# Side-chain swaps in a nanobody against an aldolase

The target is 2,4-dihydroxyhept-2-ene-1,7-dioic acid aldolase from Alphaproteobacteria.

Target sequence: MNRLITRGAVTTPTASRYLTQLCKHFAHKIPVEYGANSGRADFPGGSCHFDADDATLSLRLEADSEQSLQHIKAVVEDHLVRFGWRESLNITWESR

Starting nanobody, numbered sequentially along the chain: EVQLLESGGGEVQPGGSLRLSCAASGFTFSLSLMSWYRQAPGKQREWVSVITSNGRIFYAESVKGRFTISRDNAKNTLYLQMSSLRAEDTAVYYCAKEDPRLRYWIDYWGQGTLVTVKP

A model of the two together, with the target as the first chain:
Amino acid sequence: MNRLITRGAVTTPTASRYLTQLCKHFAHKIPVEYGANSGRADFPGGSCHFDADDATLSLRLEADSEQSLQHIKAVVEDHLVRFGWRESLNITWESR
Amino acid sequence: EVQLLESGGGEVQPGGSLRLSCAASGFTFSLSLMSWYRQAPGKQREWVSVITSNGRIFYAESVKGRFTISRDNAKNTLYLQMSSLRAEDTAVYYCAKEDPRLRYWIDYWGQGTLVTVKP
Repeated sequence: MNRLITRGAVTTPTASRYLTQLCKHFAHKIPVEYGANSGRADFPGGSCHFDADDATLSLRLEADSEQSLQHIKAVVEDHLVRFGWRESLNITWESR
Repeated sequence: EVQLLESGGGEVQPGGSLRLSCAASGFTFSLSLMSWYRQAPGKQREWVSVITSNGRIFYAESVKGRFTISRDNAKNTLYLQMSSLRAEDTAVYYCAKEDPRLRYWIDYWGQGTLVTVKP
């Protein structure tokens, strides 16, 4: 089973709040499990794992194809930027 | 009803440029994630680029630095500017609309426009 993996991070003092917002939103559409500081959302052809600490929202994406990987990145980033409009959030992705 | 109509394909020499357009109707274009895909003869359809409603852009590694996706929300039109074209870019290019329910990535496809890069 060949999986593509990439990681992203965003620096924010409110990482847990964004994690909860993202997971709540996606739970209306796709399978999601989450708590205050960790979560997982299962997208078509892949998944995104969320982890929050006091300073960072961390993301780990797994996907079966470049298409799925980049679409998960696009959808998650689009929603995070929208939820965090007051902070001008930027996700730093690993190369790939 | 959703309609996606690609245009701008044609024959071009290696190193040349083409601009593809996709006229969209039947949905709120400005709120939709839009993509380009391509299918070369005998190969599976492959993703080329995606642009979100907020203007975030991602490219397949094979086209990064050579292709530019853009959108004009006032004209309901998606674009793909292709430059430094190579023989392996020969394919039918498809405009694609995201499934907002995320059951699938794409719920509607255009009919395609053929790009041929002659060696």

All structures here, and all verdicts on whether a swap strengthens, weakens or preserves binding, are computed rather than measured.

## CDR2 and the target's helical face

R56Y/F58S computes as negative for binding against the starting design, which is the current lead. In CDR2, R56 forms a salt bridge with target E77, and F58 rests against target K73 and A74. Y56 still reaches target E77 and A74 but carries no charge, while S58 offers only a hydrogen bond to target Q70. Other binder contacts with target H71 and D78 also disappear. Losing either the charge pair or the aromatic packing could explain the result.

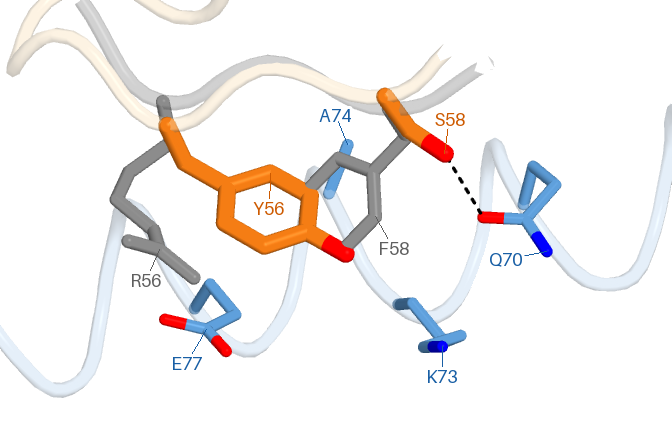
R56Y/F58S beside target Q70, K73, A74 and E77, with old side chains in gray, new ones in orange and target residues in blue. Here and below, any dashes link polar atoms that lie close in one sampled model; a bond that most other predictions lack is treated as absent in the text.

N54S/L102K yields a binder predicted to grip far less firmly than the current lead. N54 in CDR2 hydrogen-bonds to target D78, and L102 in CDR3 nestles among target F26, K29, I30 and F43. The variant cannot be placed reliably on the target. Lysine seems a poor match for a largely nonpolar patch that already has a positive charge, though the shorter serine may contribute too.

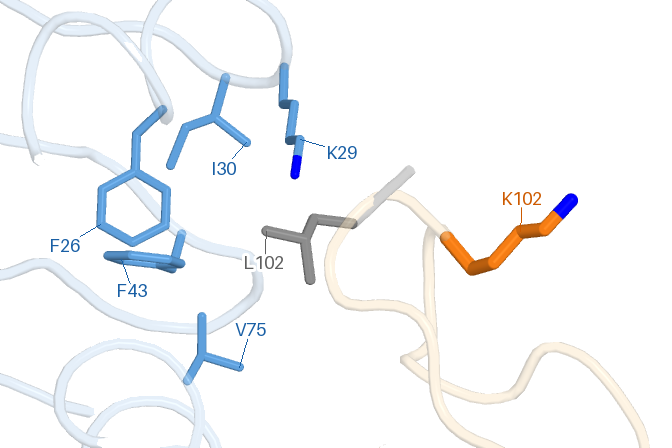
L102K with target F26, K29, I30, F43 and V75.

## The CDR3 loop

For W105T, modelled binding is far weaker than that of the current lead. The binder's tryptophan lies between target loop residue P44, strand residue F43 and helix residues S68, H71 and I72, hydrogen-bonding to S68 and the P44 backbone. With threonine, no dependable bound arrangement emerges. Such a small side chain probably cannot span the space the indole ring fills.

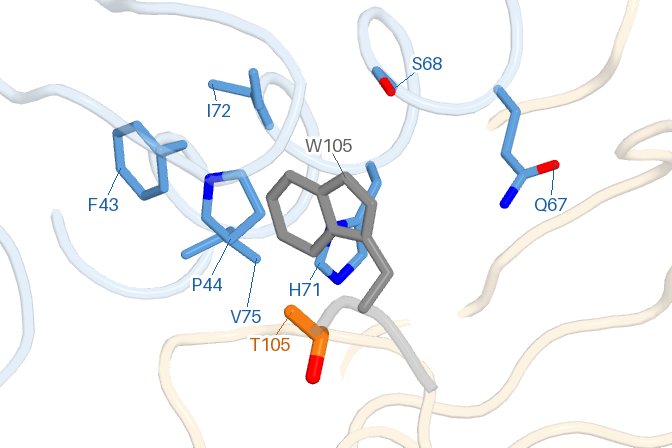
W105T with target F43, P44, Q67, S68, H71, I72 and V75.

Against the current lead, the computed effect of L102V/Y104F on binding is strongly negative. L102 sits in the patch around target F26 and F43, whereas Y104 only grazes target P44. The variant's placement is too uncertain to give new contacts. Valine is shorter than leucine and may fail to reach the patch, but that effect cannot be separated from removing the tyrosine hydroxyl.

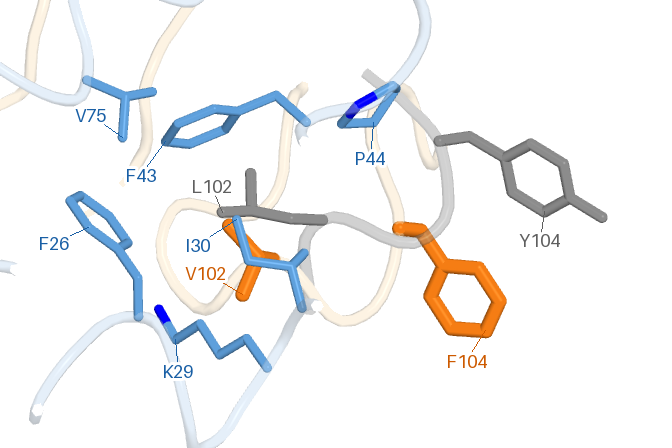
L102V/Y104F laid onto the earlier design's pose, with target F26, K29, I30, F43, P44 and V75.

E98Q gives a binder expected to hold the target more firmly than the current lead does. E98 in CDR3 has no consistent target contact, and Q98 merely brushes target V75. The larger shifts are elsewhere: binder L33 now meets target D78, the backbone of binder S53 hydrogen-bonds to D78 in place of N54, and binder V50 moves from target H71 to A74. Removing a charge near a nonpolar residue may let the surfaces settle together better. This variant becomes the current lead.

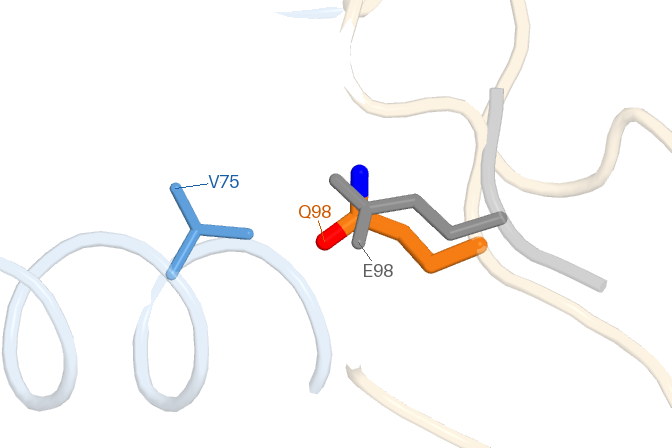
E98Q beside target V75.

## Across the loops and framework

The predicted binding of F58A/P100Q is much weaker than the current lead's. Binder F58 now covers target Q70, K73 and A74, and alanine retains only Q70. In CDR3, the backbone hydrogen bond from P100 to target K29 dwindles to a glancing contact with glutamine. Binder L33 also slides from target A74, V75 and D78 to H71. Reduced packing and a looser loop are both plausible causes.

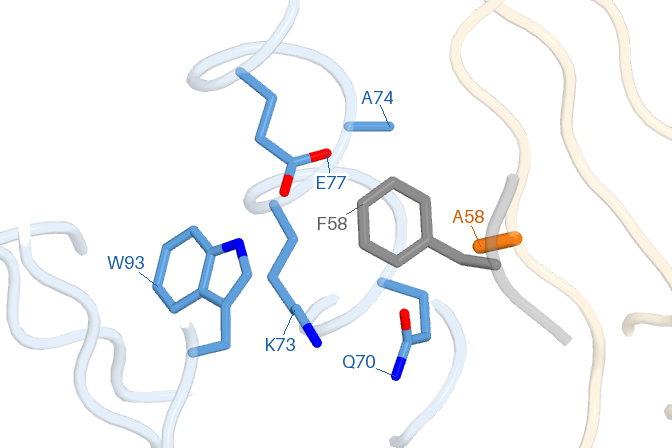
F58A with target Q70, K73, A74, E77 and W93.

R103W computes as strongly negative for binding relative to the current lead. R103 in CDR3 only skims target P44, and the tryptophan variant has no trustworthy bound position. The direct contacts do not explain so large a loss.

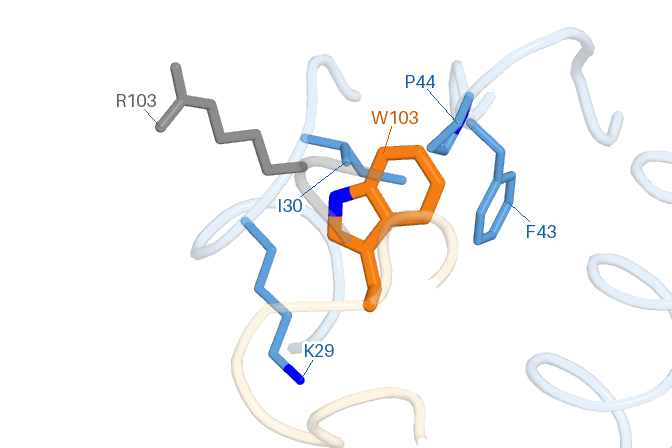
R103W laid onto the earlier design's pose, with target K29, I30, F43 and P44.

S35Y/F58I produces a binder whose modelled grip is far looser than the current lead's. S35 in CDR1 hydrogen-bonds to target H71, and F58 lies along target Q70, K73 and A74. The new complex is too uncertain to interpret. Tyrosine may crowd the space serine occupies, and branched isoleucine may fit the helix less well than a flat ring.

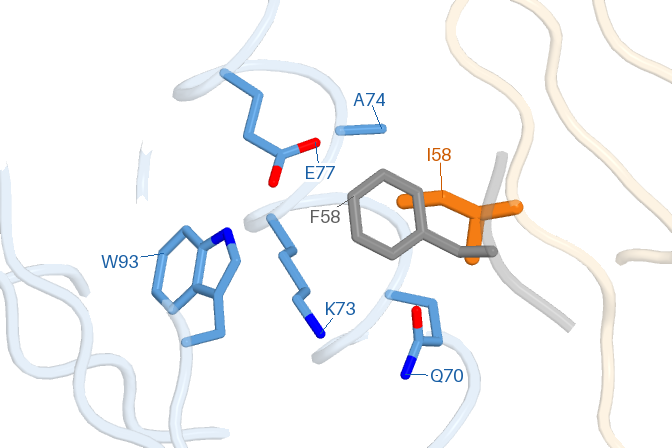
F58I with target Q70, K73, A74, E77 and W93.

With W105L, predicted binding falls far below that of the current lead. Leucine still touches target S68 and H71, but gives up the tryptophan's hydrogen bonds and its contacts with target F43, P44, Q67 and I72. In the binder's framework, Y37 loses target Q67 and W47 loses target H71, although binder Q98 gains packing against H71 and V75. Taken with the threonine variant, this suggests that the site needs the indole's breadth and hydrogen bonding as well as its hydrophobicity.

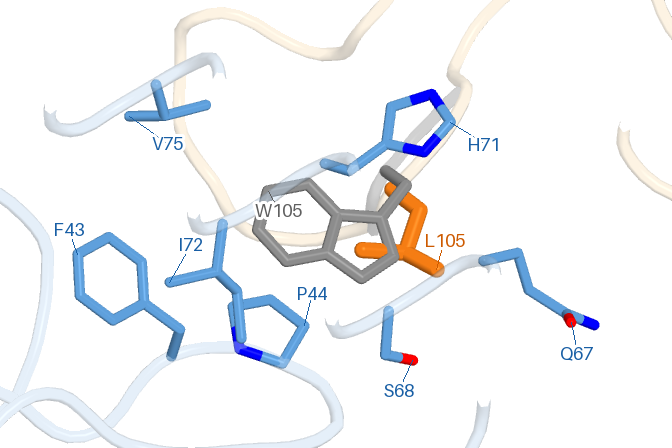
W105L with target F43, P44, Q67, S68, H71, I72 and V75.

Computed against the current lead, Y59N/Y104V is positive for binding. Both positions are peripheral: before and after the swaps, CDR2 residue 59 just grazes target E66 and CDR3 residue 104 just grazes target P44. The only other change is that binder F58 leaves target Q70. These contacts do not account for the gain, and neither swap can be credited alone. Both are carried into the current lead.

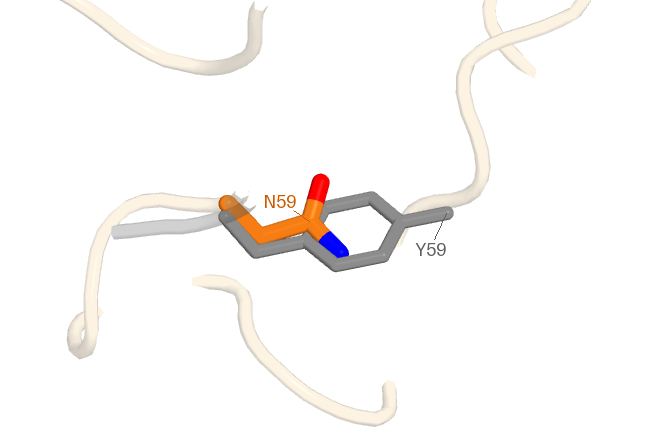
Y59N, with no target residue close enough to be drawn.

F58H/W105T yields a binder predicted to hold on far less firmly than the current lead. It replaces the ring resting on target K73 and A74 with a more polar one, and removes the indole between target F43 and H71. No reliable complex results. W105T is already very damaging alone, so this variant says little about histidine at binder position 58.

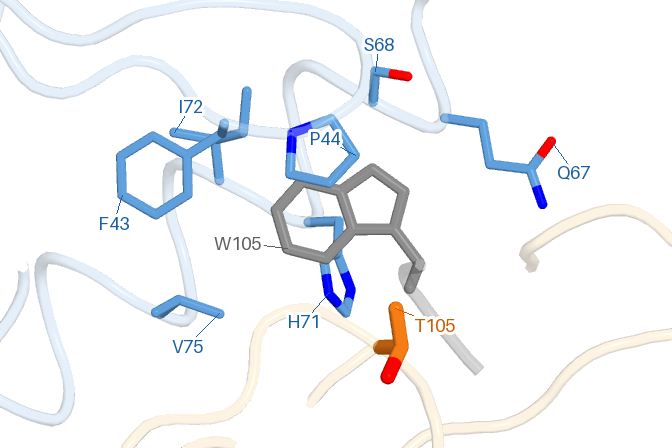
W105T among target F43, P44, Q67, S68, H71, I72 and V75.

For P100W, computed binding is far weaker than the current lead's. The tryptophan makes new packing against target F26, K29, F43 and V75, yet the proline's backbone hydrogen bond to K29 is gone, and binder L102 loses target I30. Glutamine also forfeits that bond, so proline may hold CDR3 in a shape that matters more than added nonpolar contact.

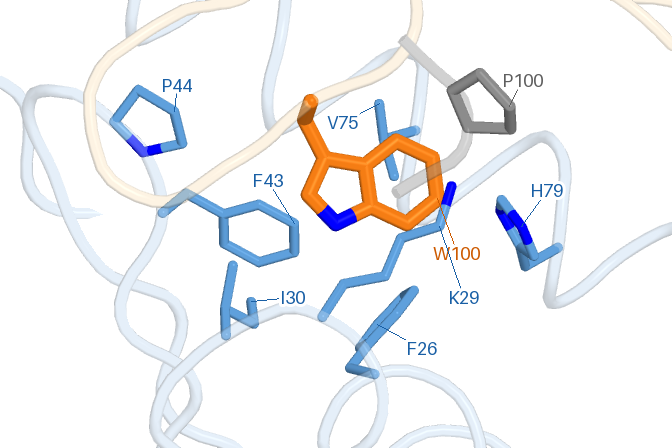
P100W, with the old binder laid onto the new pose, near target F26, K29, I30, F43, P44, V75 and H79.

N59S computes as flat for binding against the current lead. Like asparagine, serine makes only faint contact with target E66, so there is probably little to distinguish these small polar side chains at the rim. The current lead keeps N59.

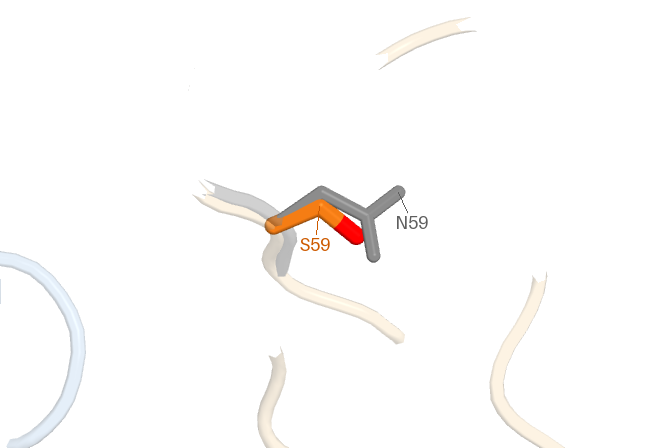
N59S, with no target residue near enough to be shown.

T52Y/W105I gives a binder expected to grip much less firmly than the current lead. T52 in CDR2 fits against target A74 and D78, while W105 supplies packing and hydrogen bonds around target P44 and S68. The variant finds no convincing placement. Isoleucine probably shares the shortcomings of the other smaller replacements for W105, and any crowding by the tyrosine cannot be judged separately.

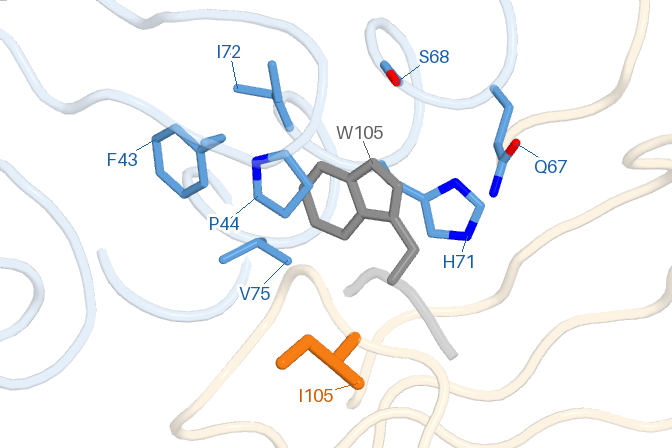
W105I laid onto the earlier design's pose, with target F43, P44, Q67, S68, H71, I72 and V75.

The modelled binding of S35E/L102G is far weaker than that of the current lead. Glutamate keeps the serine's hydrogen bond to target H71 and adds packing there. Glycine, however, abandons the leucine's hold on target F26, K29, I30, F43 and V75, and only brushes H28 and K29. Binder W47 and E61 also lose target E66, and binder V50 loses target A74. The vacated nonpolar patch is a likely cause, though the added charge may matter too.

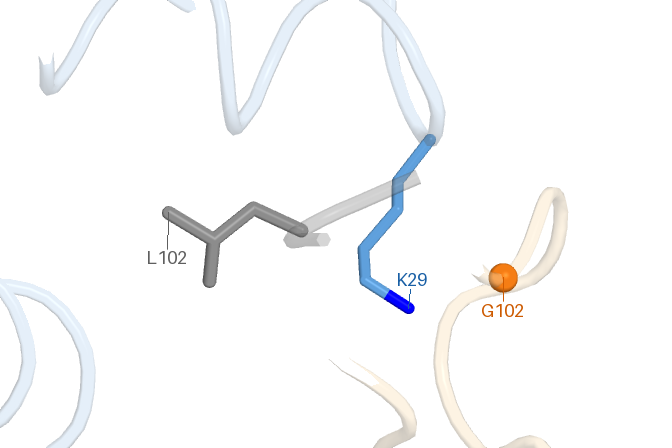
L102G beside target K29, with the old binder laid onto the new pose.

## The CDR2 tip and target D78

The computed effect of S53R/N54G on binding is positive relative to the current lead. Binder S53 hydrogen-bonds to target D78 and R82. Arginine keeps the backbone bond to D78, lies against both residues and adds a salt bridge to D78, despite approaching the like charge of R82. Binder position 54 has only marginal contact either way.

Elsewhere, binder Y37 replaces S35 as the hydrogen-bond partner of target H71, W105 gains target Q67, and L102 loses target I30. The salt bridge may help, and glycine may ease the loop's turn, but their shares are unknown. Both swaps enter the current lead.

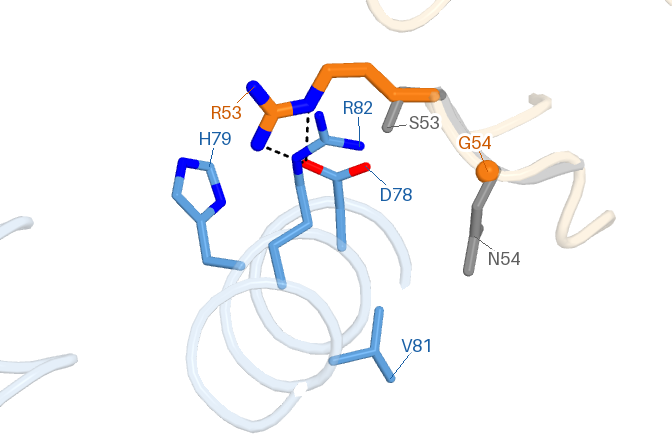
S53R/N54G with target D78, H79, V81 and R82.

R53K yields a binder predicted to grip far less firmly than the current lead. Lysine preserves the salt bridge to target D78 and stays near target R82, but loses the arginine's packing on both and the backbone hydrogen bond to D78. Binder L33 and V50 lose target D78 and A74 respectively, and the bond to target H71 passes from Y37 back to S35. Positive charge alone is apparently insufficient here.

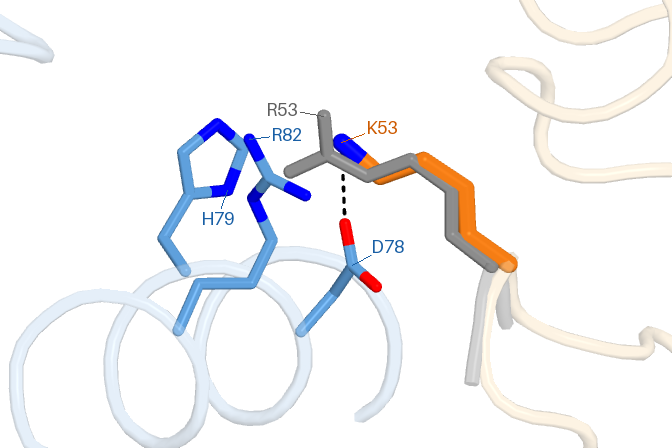
R53K with target D78, H79 and R82.

## The whole interface

The best design carries S53R/N54G/Y59N/E98Q/Y104V, and its predicted binding is far better than the starting design's, with a confidently modelled interface.

Final sequence: EVQLLESGGGEVQPGGSLRLSCAASGFTFSLSLMSWYRQAPGKQREWVSVITRGGRIFNAESVKGRFTISRDNAKNTLYLQMSSLRAEDTAVYYCAKQDPRLRVWIDYWGQGTLVTVKP

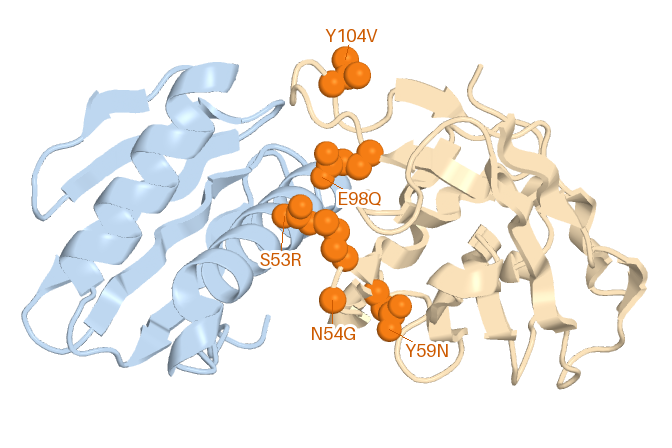
The final complex, with the target in pale blue, the binder in pale orange and side chains that differ from the start as orange spheres.

In CDR3, the predictions favor tryptophan at 105 to bridge target F43, P44 and the helix around H71, and proline at 100 for its backbone bond to target K29. Leucine at 102 appears to suit the patch at target F26, F43 and V75, although it is only replaced in paired swaps. Neutral glutamine is preferred to glutamate at 98.

Along the target helix, the favored design pairs binder R53 with target D78 and binder R56 with target E77, with glycine at binder position 54. Binder F58, T52, V50 and L33 cover the surface around target A74, while framework Y37, W47 and E61 engage the stretch from target E66 to H71. At the rim, binder position 59 accepts asparagine or serine, and 104 accommodates valine.

The predictions argue against shrinking binder W105, replacing P100, substituting lysine for R53, or putting tryptophan at 103, even though R103 hardly meets the target. With less certainty, they also disfavor shortening or charging L102 and removing the ring of F58.